The target is a peptidoglycan binding-like domain-containing protein from Calothrix, possibly a single domain of it.

Target sequence: MLTTAINVMPTLSIHSQGDAVMLLQKMLLYFGYLTCDRITGYYGSITDMAVRNFQTDQGLVSDGVVNDETWQSLIAKLPIPC

Starting binder, an 87-residue minibinder: EEEEEEEEELEEALFQLFQFVINAAGNHRRLRRFAREIFRRFLRRFRRRRRRARGEGEEELLRRFLAAFEIFVDVLRVALRFFNAAQ

Backbone model:
Amino acid sequence: MLTTAINVMPTLSIHSQGDAVMLLQKMLLYFGYLTCDRITGYYGSITDMAVRNFQTDQGLVSDGVVNDETWQSLIAKLPIPC
Amino acid sequence: EEEEEEEEELEEALFQLFQFVINAAGNHRRLRRFAREIFRRFLRRFRRRRRRARGEGEEELLRRFLAAFEIFVDVLRVALRFFNAAQ
């Protein structure tokens, strides 16, 4: 079920914008990669750096591209009861 | 008292997030069932932690759980929007 939600998530990268970027920024804030003033809805250089840092910490390719693998890692880190 | 007041705030917030998720899921039965299951699990864990914890640390932990649940609700909302846009 969660995998189905991930499969419909857009791929984000530098210059992306919109609600999915805001969600990404909220997640990065929650995990400590951003500060609260960076929830802008625009994927700028600061968001790109935060994503690359997250990707490195998770053992992903650190390319600043939020694809299915990166979304999956972000969502998996949420403290969801299993 | 303070524990009751804080519990009411947190339960109200969880209820509001649950209503948002159900409304966003619309006719998507699998998403609605998944959202209900996640909400039930968060509520059960919230109540369990409240019974075990006493003091200020519980409040911060519960606020962290609520923040995580709100983010998860947002994941479902965004996924649903892009799923519906493909219709």
């Amino acid at each position: 079920m969660l995998t189905t939600a991930i499969n419909v998530m857009p791929t984000l990268s530098i210059h992306s914008q919109g609600d999915a970027v805001m969600l990404l920024q909220k997640m990065l804030l929650y995990f400590g990669y951003l500060t609260c003033d960076r929830i802008t809805g625009y994927y700028g250089s600061i968001t790109d750096m935060a994503v690359r840092n997250f990707q490195t910490d998770q053992g992903l390719v650190s390319d600043g591209v939020v694809n299915d693998e990166t979304w999956q890692s972000l969502i998996a880190k949420l403290p969801i009861p299993c | 008292e303070e524990e009751e007041e804080e519990e009411e705030e947190l339960e109200e917030a969880l209820f509001q997030l649950f209503q948002f998720v159900i409304n966003a899921a619309g006719n998507h039965r699998r998403l609605r069932r998944f959202a209900r299951e996640i909400f039930r699990r968060f509520l059960r864990r919230f109540r369990r932690r409240r019974r075990r914890a006493r003091g200020e640390g519980e409040e911060e932990l519960l606020r962290r759980f609520l923040a995580a649940f709100e983010i998860f609700v947002d994941v479902l909302r965004v996924a649903l929007r892009f799923f519906n846009a493909a219709q």

The site is largely hydrophobic. It spans the target's N-terminal stretch, a helix running through Asp19, Leu23, Lys26 and Tyr30, and the C-terminal end. The binder meets it mainly with helix 3. All structures and outcomes here are computed, not measured. Each candidate is built on the template, the best design so far.

The first candidate is R30Y+F72D. Binder Arg30 (helix 2) has no steady contact, while Phe72 (helix 3) rests on target Ile80. Compared with the template, it shows a predicted loss of affinity and is dropped. No reliable pose emerges. A carboxylate beside a hydrophobic side chain is a plausible cause.

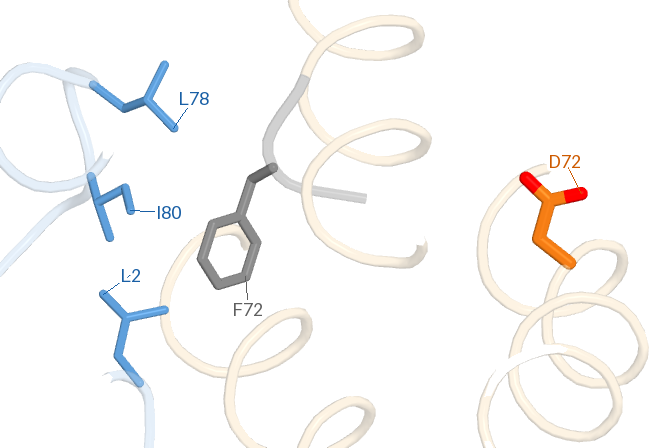
F72D, overlaid on the earlier pose near target Leu2, Leu78 and Ile80, with the old side chain gray, the new one orange and target residues blue. Here and below, any dashes link polar atoms that lie close in one sampled model; the discussion ignores those that don't recur across predictions.

In R33Q+I71V, binder Arg33 (helix 2) only grazes target Met1, and Ile71 (helix 3) lies against target Met27, Tyr30 and Leu78. Following these edits, the binder is expected to bind less tightly, so the template stays. The pose is again uncertain. The shorter valine may underfill this hydrophobic patch.

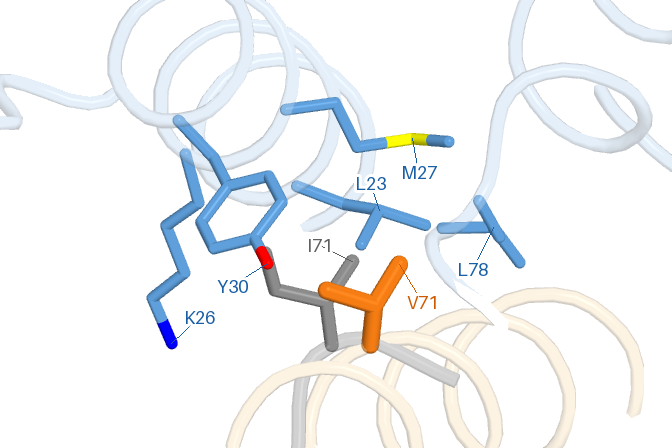
I71V with target Leu23, Lys26, Met27, Tyr30 and Leu78.

Next is I38V+A79Q. Binder Ile38 (helix 2) brushes target Ile80, and Ala79 (helix 3) touches target Ala5. Once these edits are made, the binder is predicted to grip more tightly, and it becomes the template. The pose shifts: Gln79 reaches target Ile6 and Met9, Val38 has no steady contact, and binder Phe42 meets target Ile80. The longer reach at 79 or the new seating may explain the gain.

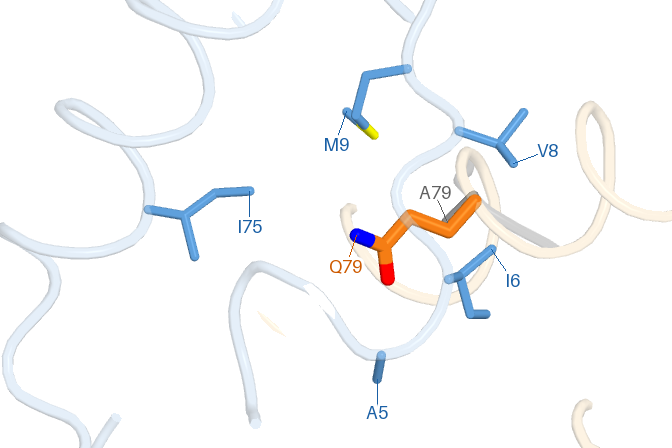
A79Q with target Ala5, Ile6, Val8, Met9 and Ile75.

V75Y+F83L changes helix 3, where Val75 contacts target Leu23 and Phe83 skims target Val8. The candidate shows a computed gain in affinity and is carried forward. Tyr75 spreads over target Met9, Leu23, Met27 and Ile75, and Leu83 settles on Val8. The ring probably fills space that valine leaves open, though either edit could contribute.

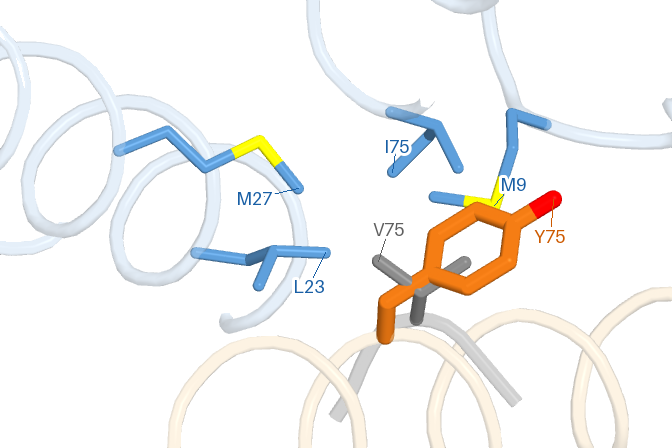
V75Y with target Met9, Leu23, Met27 and Ile75.

In A13I+L17R+A67L+F82Q, the two helix 1 residues lie off the interface. On helix 3, Ala67 touches target Tyr30, and Phe82 covers target Val8 and Pro10. This binder is predicted to bind more tightly, and all four edits are kept. Leu67 adds target Leu29, while Gln82 retains the phenylalanine's partners. Wider hydrophobic cover at 67 is a plausible reason.

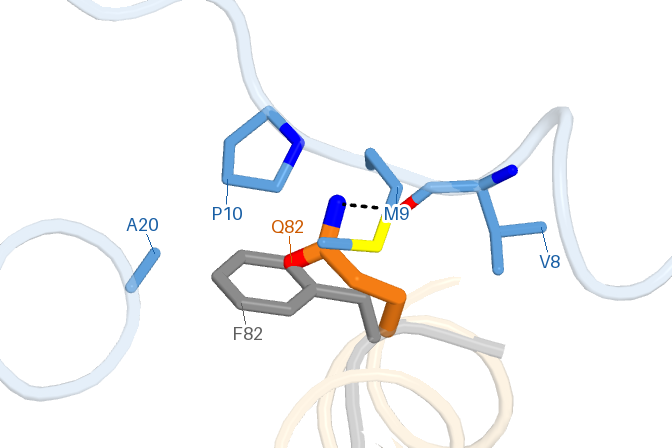
F82Q with target Val8, Met9, Pro10 and Ala20.

A68L+Q79W alters helix 3, where Ala68 grazes target Tyr30 and Pro79, and Gln79 now lies on target Val8. The modelled grip is tighter, making this the template. Leu68 nestles among target Tyr30, Leu78, Pro79 and Ile80. Trp79 rests on target Ala5, and binder Tyr75 gains a hydrogen bond to the backbone of target Leu2. Leucine likely fills a gap between the target's helix and tail.

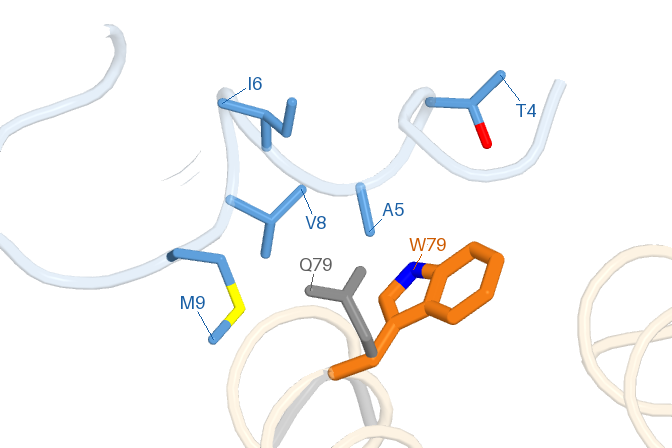
Q79W with target Thr4, Ala5, Ile6, Val8 and Met9.

H28F+R29P+A86M edits a loop, the start of helix 2 and the end of helix 3, at residues without steady target contacts. Predicted affinity rises over the template, and the edits are adopted. Met86 reaches target Val8, and binder Arg77 forms a salt bridge with target Asp19. Phe28 and Pro29 stay off the target, so any effect of theirs is presumably indirect.

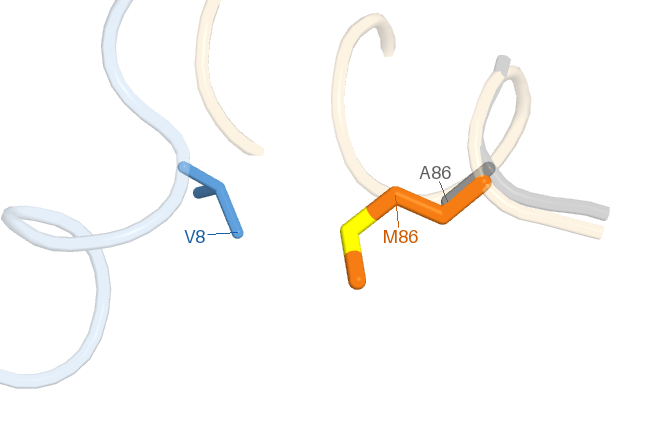
A86M with target Val8.

R64D+F72T+R81K falls on helix 3. Arg64 lies on target Tyr30 and hydrogen-bonds to its backbone, Phe72 touches target Ile80, and Arg81 pairs with target Asp19. The binder is expected to bind far less tightly and is set aside. Lys81 keeps the salt bridge, but Asp64 and Thr72 hardly reach their partners, and binder Arg77 loses Asp19. The shortened side chains are the likelier culprits.

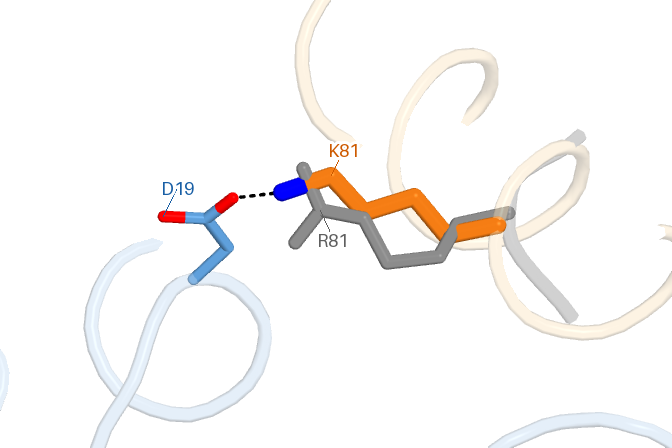
R81K with target Asp19.

In R41A+W79Q, binder Arg41 (helix 2) contacts target Pro81 and hydrogen-bonds to the Cys82 backbone, while Trp79 covers target Thr4 and Ala5. The predicted grip is about as tight as that of the template, which stays. Ala41 still touches Pro81 and Cys82, and Gln79 only skims the N-terminal stretch. Neither large side chain seems essential.

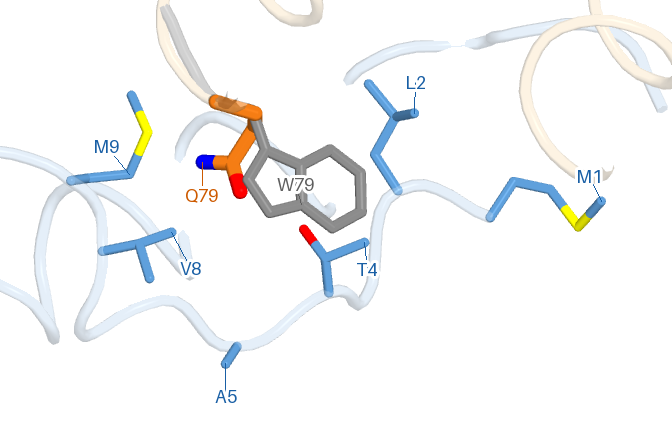
W79Q with target Met1, Leu2, Thr4, Ala5, Val8 and Met9.

F42Y+R45Y changes helix 2. Phe42 sits on target Ile80 and Pro81, and Arg45 touches Pro81 and hydrogen-bonds to the backbone of target Pro79. The candidate shows a large predicted loss of affinity and is dropped. Both tyrosines contact only Pro81, and binder Phe34, Val38 and Arg41 lose interactions with target Cys82. The new rings may unseat the target's tail.

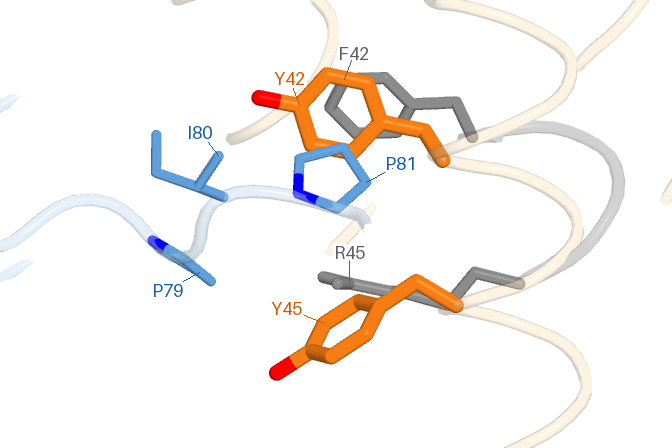
F42Y+R45Y with target Pro79, Ile80 and Pro81.

R30E+R41K+F42Y+E70H replaces binder Arg41 and Phe42 on the target's tail, the non-contacting Arg30, and Glu70 (helix 3), which grazes target Lys26. Binding is predicted to be much weaker, and the template holds. Lys41 makes no backbone hydrogen bond, Tyr42 again misses Ile80, and binder Leu68 loses target Leu78 and Ile80. Since Ala41 appears tolerated, suspicion falls more on the added hydroxyl at 42, though it is not isolated.

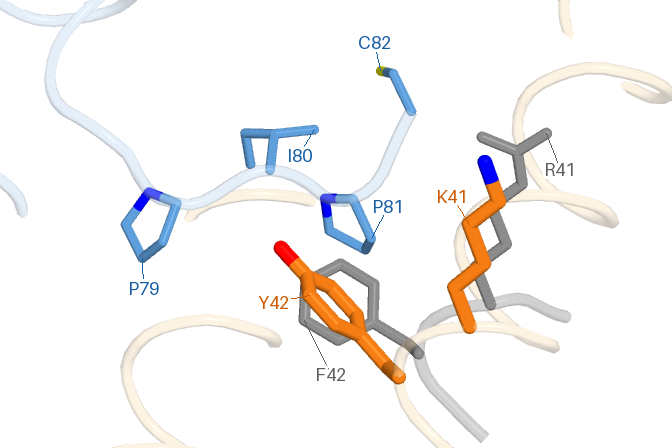
R41K+F42Y with target Pro79, Ile80, Pro81 and Cys82.

In F39L+R54P+L62A+W79Q, binder Phe39 (helix 2), Arg54 (loop) and Leu62 (helix 3) have no steady target contact, and Trp79 lies on target Thr4 and Ala5. The modelled grip is far looser, so none is kept. The pose shifts, with Gln79 hydrogen-bonding to the backbone of target Ile6 and Val8, and binder Phe34 and Val38 leaving the target's termini. Gln79 appears tolerated elsewhere, so the other edits may disturb the binder's own fold.

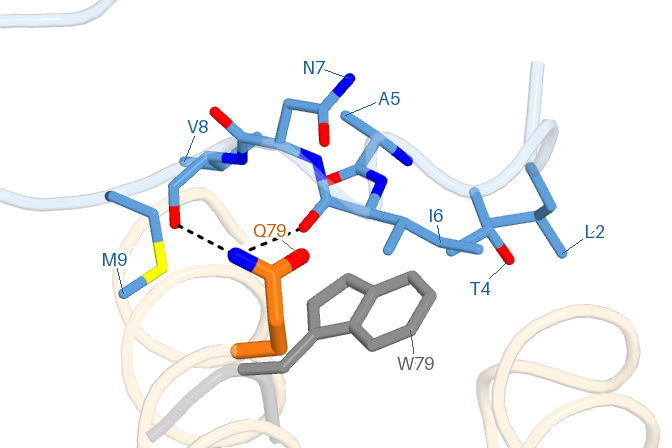
W79Q with target Leu2, Thr4 and Ala5 through Met9.

R30L+Y75N pairs the non-contacting Arg30 with binder Tyr75, which touches target Leu2, Ala5, Met9, Leu23 and Ile75 and hydrogen-bonds to the Leu2 backbone. Computed affinity falls sharply, and the candidate is discarded. Leu30 stays off the target, and Asn75 retains only Leu23. A small polar side chain probably leaves this hydrophobic hollow unfilled.

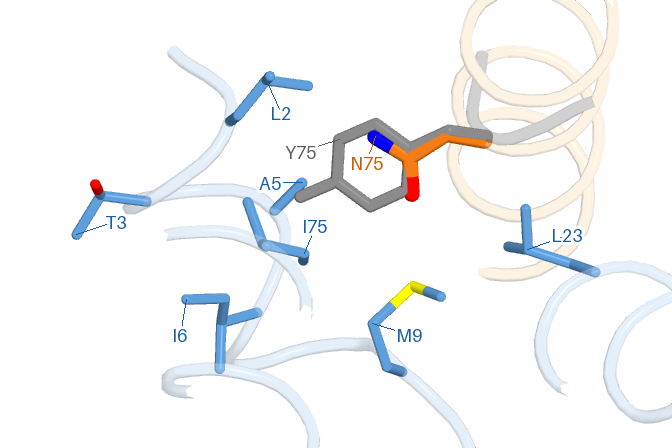
Y75N with target Leu2, Thr3, Ala5, Ile6, Met9, Leu23 and Ile75.

R30L+R64L+E70Y combines the same Arg30 edit with changes to binder Arg64, bonded to target Tyr30, and Glu70, at the edge of target Lys26. This binder is expected to bind far less tightly, leaving the template in place. Leu64 still touches Tyr30 but cannot donate the hydrogen bond, and Tyr70 has no steady contact. The missing bond may matter, as with Asp64. However, every candidate that edits Arg30 also loses, a pattern its contacts do not explain.

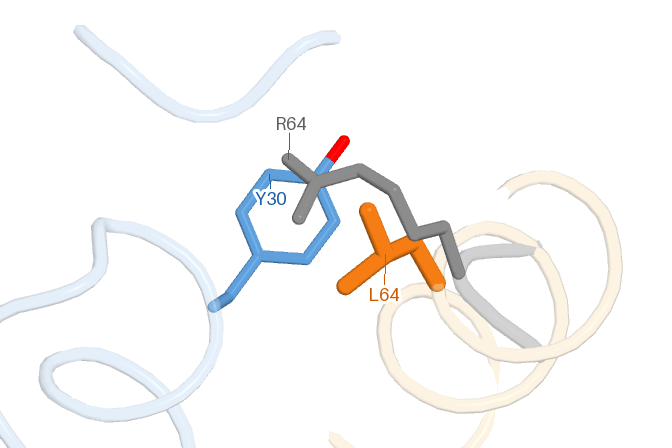
R64L with target Tyr30.

F42Q+W79F replaces the binder rings on target Ile80 and Pro81 and on target Thr4 and Ala5. The predicted grip is much looser, and the edits are dropped. Gln42 merely brushes target Pro79, while Phe79 moves to target Ile6 and Val8. Lost hydrophobic cover on the tail is the likelier cause.

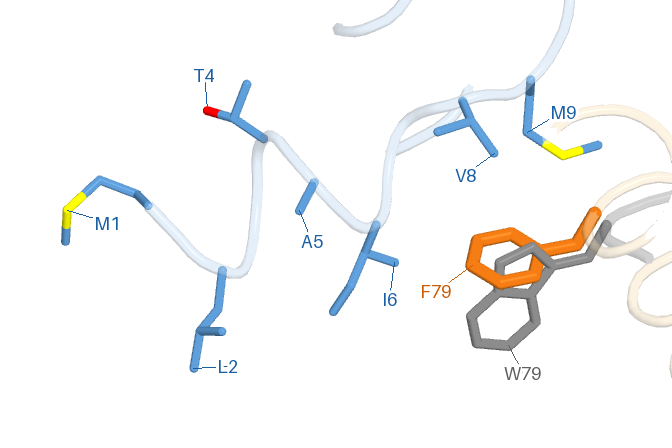
W79F with target Met1, Leu2, Thr4, Ala5, Ile6, Val8 and Met9.

E70I+F72V+D74S alters helix 3. Glu70 grazes target Lys26, Phe72 touches target Ile80, and Asp74 lies on target Leu23 and forms a salt bridge with Lys26. The candidate shows a large predicted loss of affinity and is not kept. Ile70 contacts Lys26 and Val72 still meets Ile80, but Ser74 offers Lys26 only a hydrogen bond. Removing both acids near the lysine probably hurts, and the smaller residue at 72 may add to it.

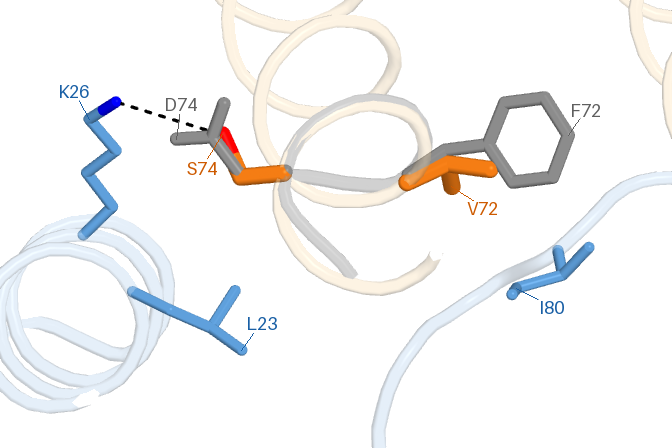
D74S+F72V with target Leu23, Lys26 and Ile80.

The best design is the template reached with H28F+R29P+A86M, which also carries I38V, V75Y+F83L, A13I+L17R+A67L+F82Q and A68L+Q79W. It is predicted to bind far more tightly than the start, with a confidently modelled interface.

Final sequence: EEEEEEEEELEEILFQRFQFVINAAGNFPRLRRFAREVFRRFLRRFRRRRRRARGEGEEELLRRFLLLFEIFVDYLRVWLRQLNAMQ

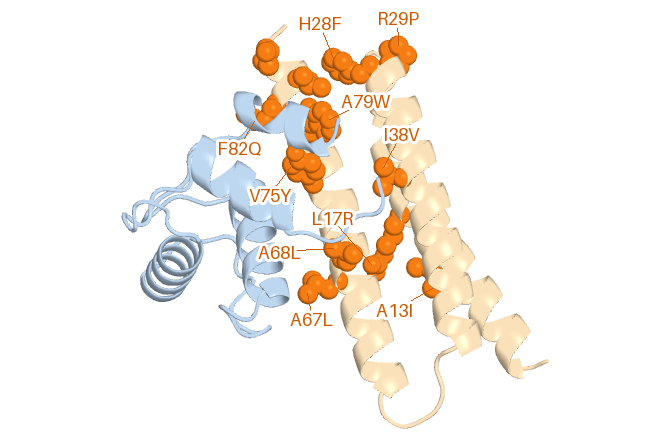
The final complex, with the target pale blue, the binder pale orange and side chains that differ from the start as orange spheres.

Because every candidate combines edits, the lessons for single positions are inferences. The predictions favor a well-filled hydrophobic face on binder helix 3: Leu67, Leu68 and Ile71 around target Tyr30, Tyr75 over target Met9 and Leu23 with a hydrogen bond to the Leu2 backbone, and Met86 on target Val8. They favor phenylalanine at binder 42 and 72 against target Ile80. At the rim, they favor Asp74 opposite target Lys26, Arg77 and Arg81 opposite target Asp19, and Arg45 and Arg64 donating hydrogen bonds to the target backbone. Binder positions 41 and 79 look more forgiving.

The predictions disfavor smaller or more polar residues at binder 42, 71, 72 and 75, the loss of rim charges, and casual changes to non-contacting residues that may support the fold.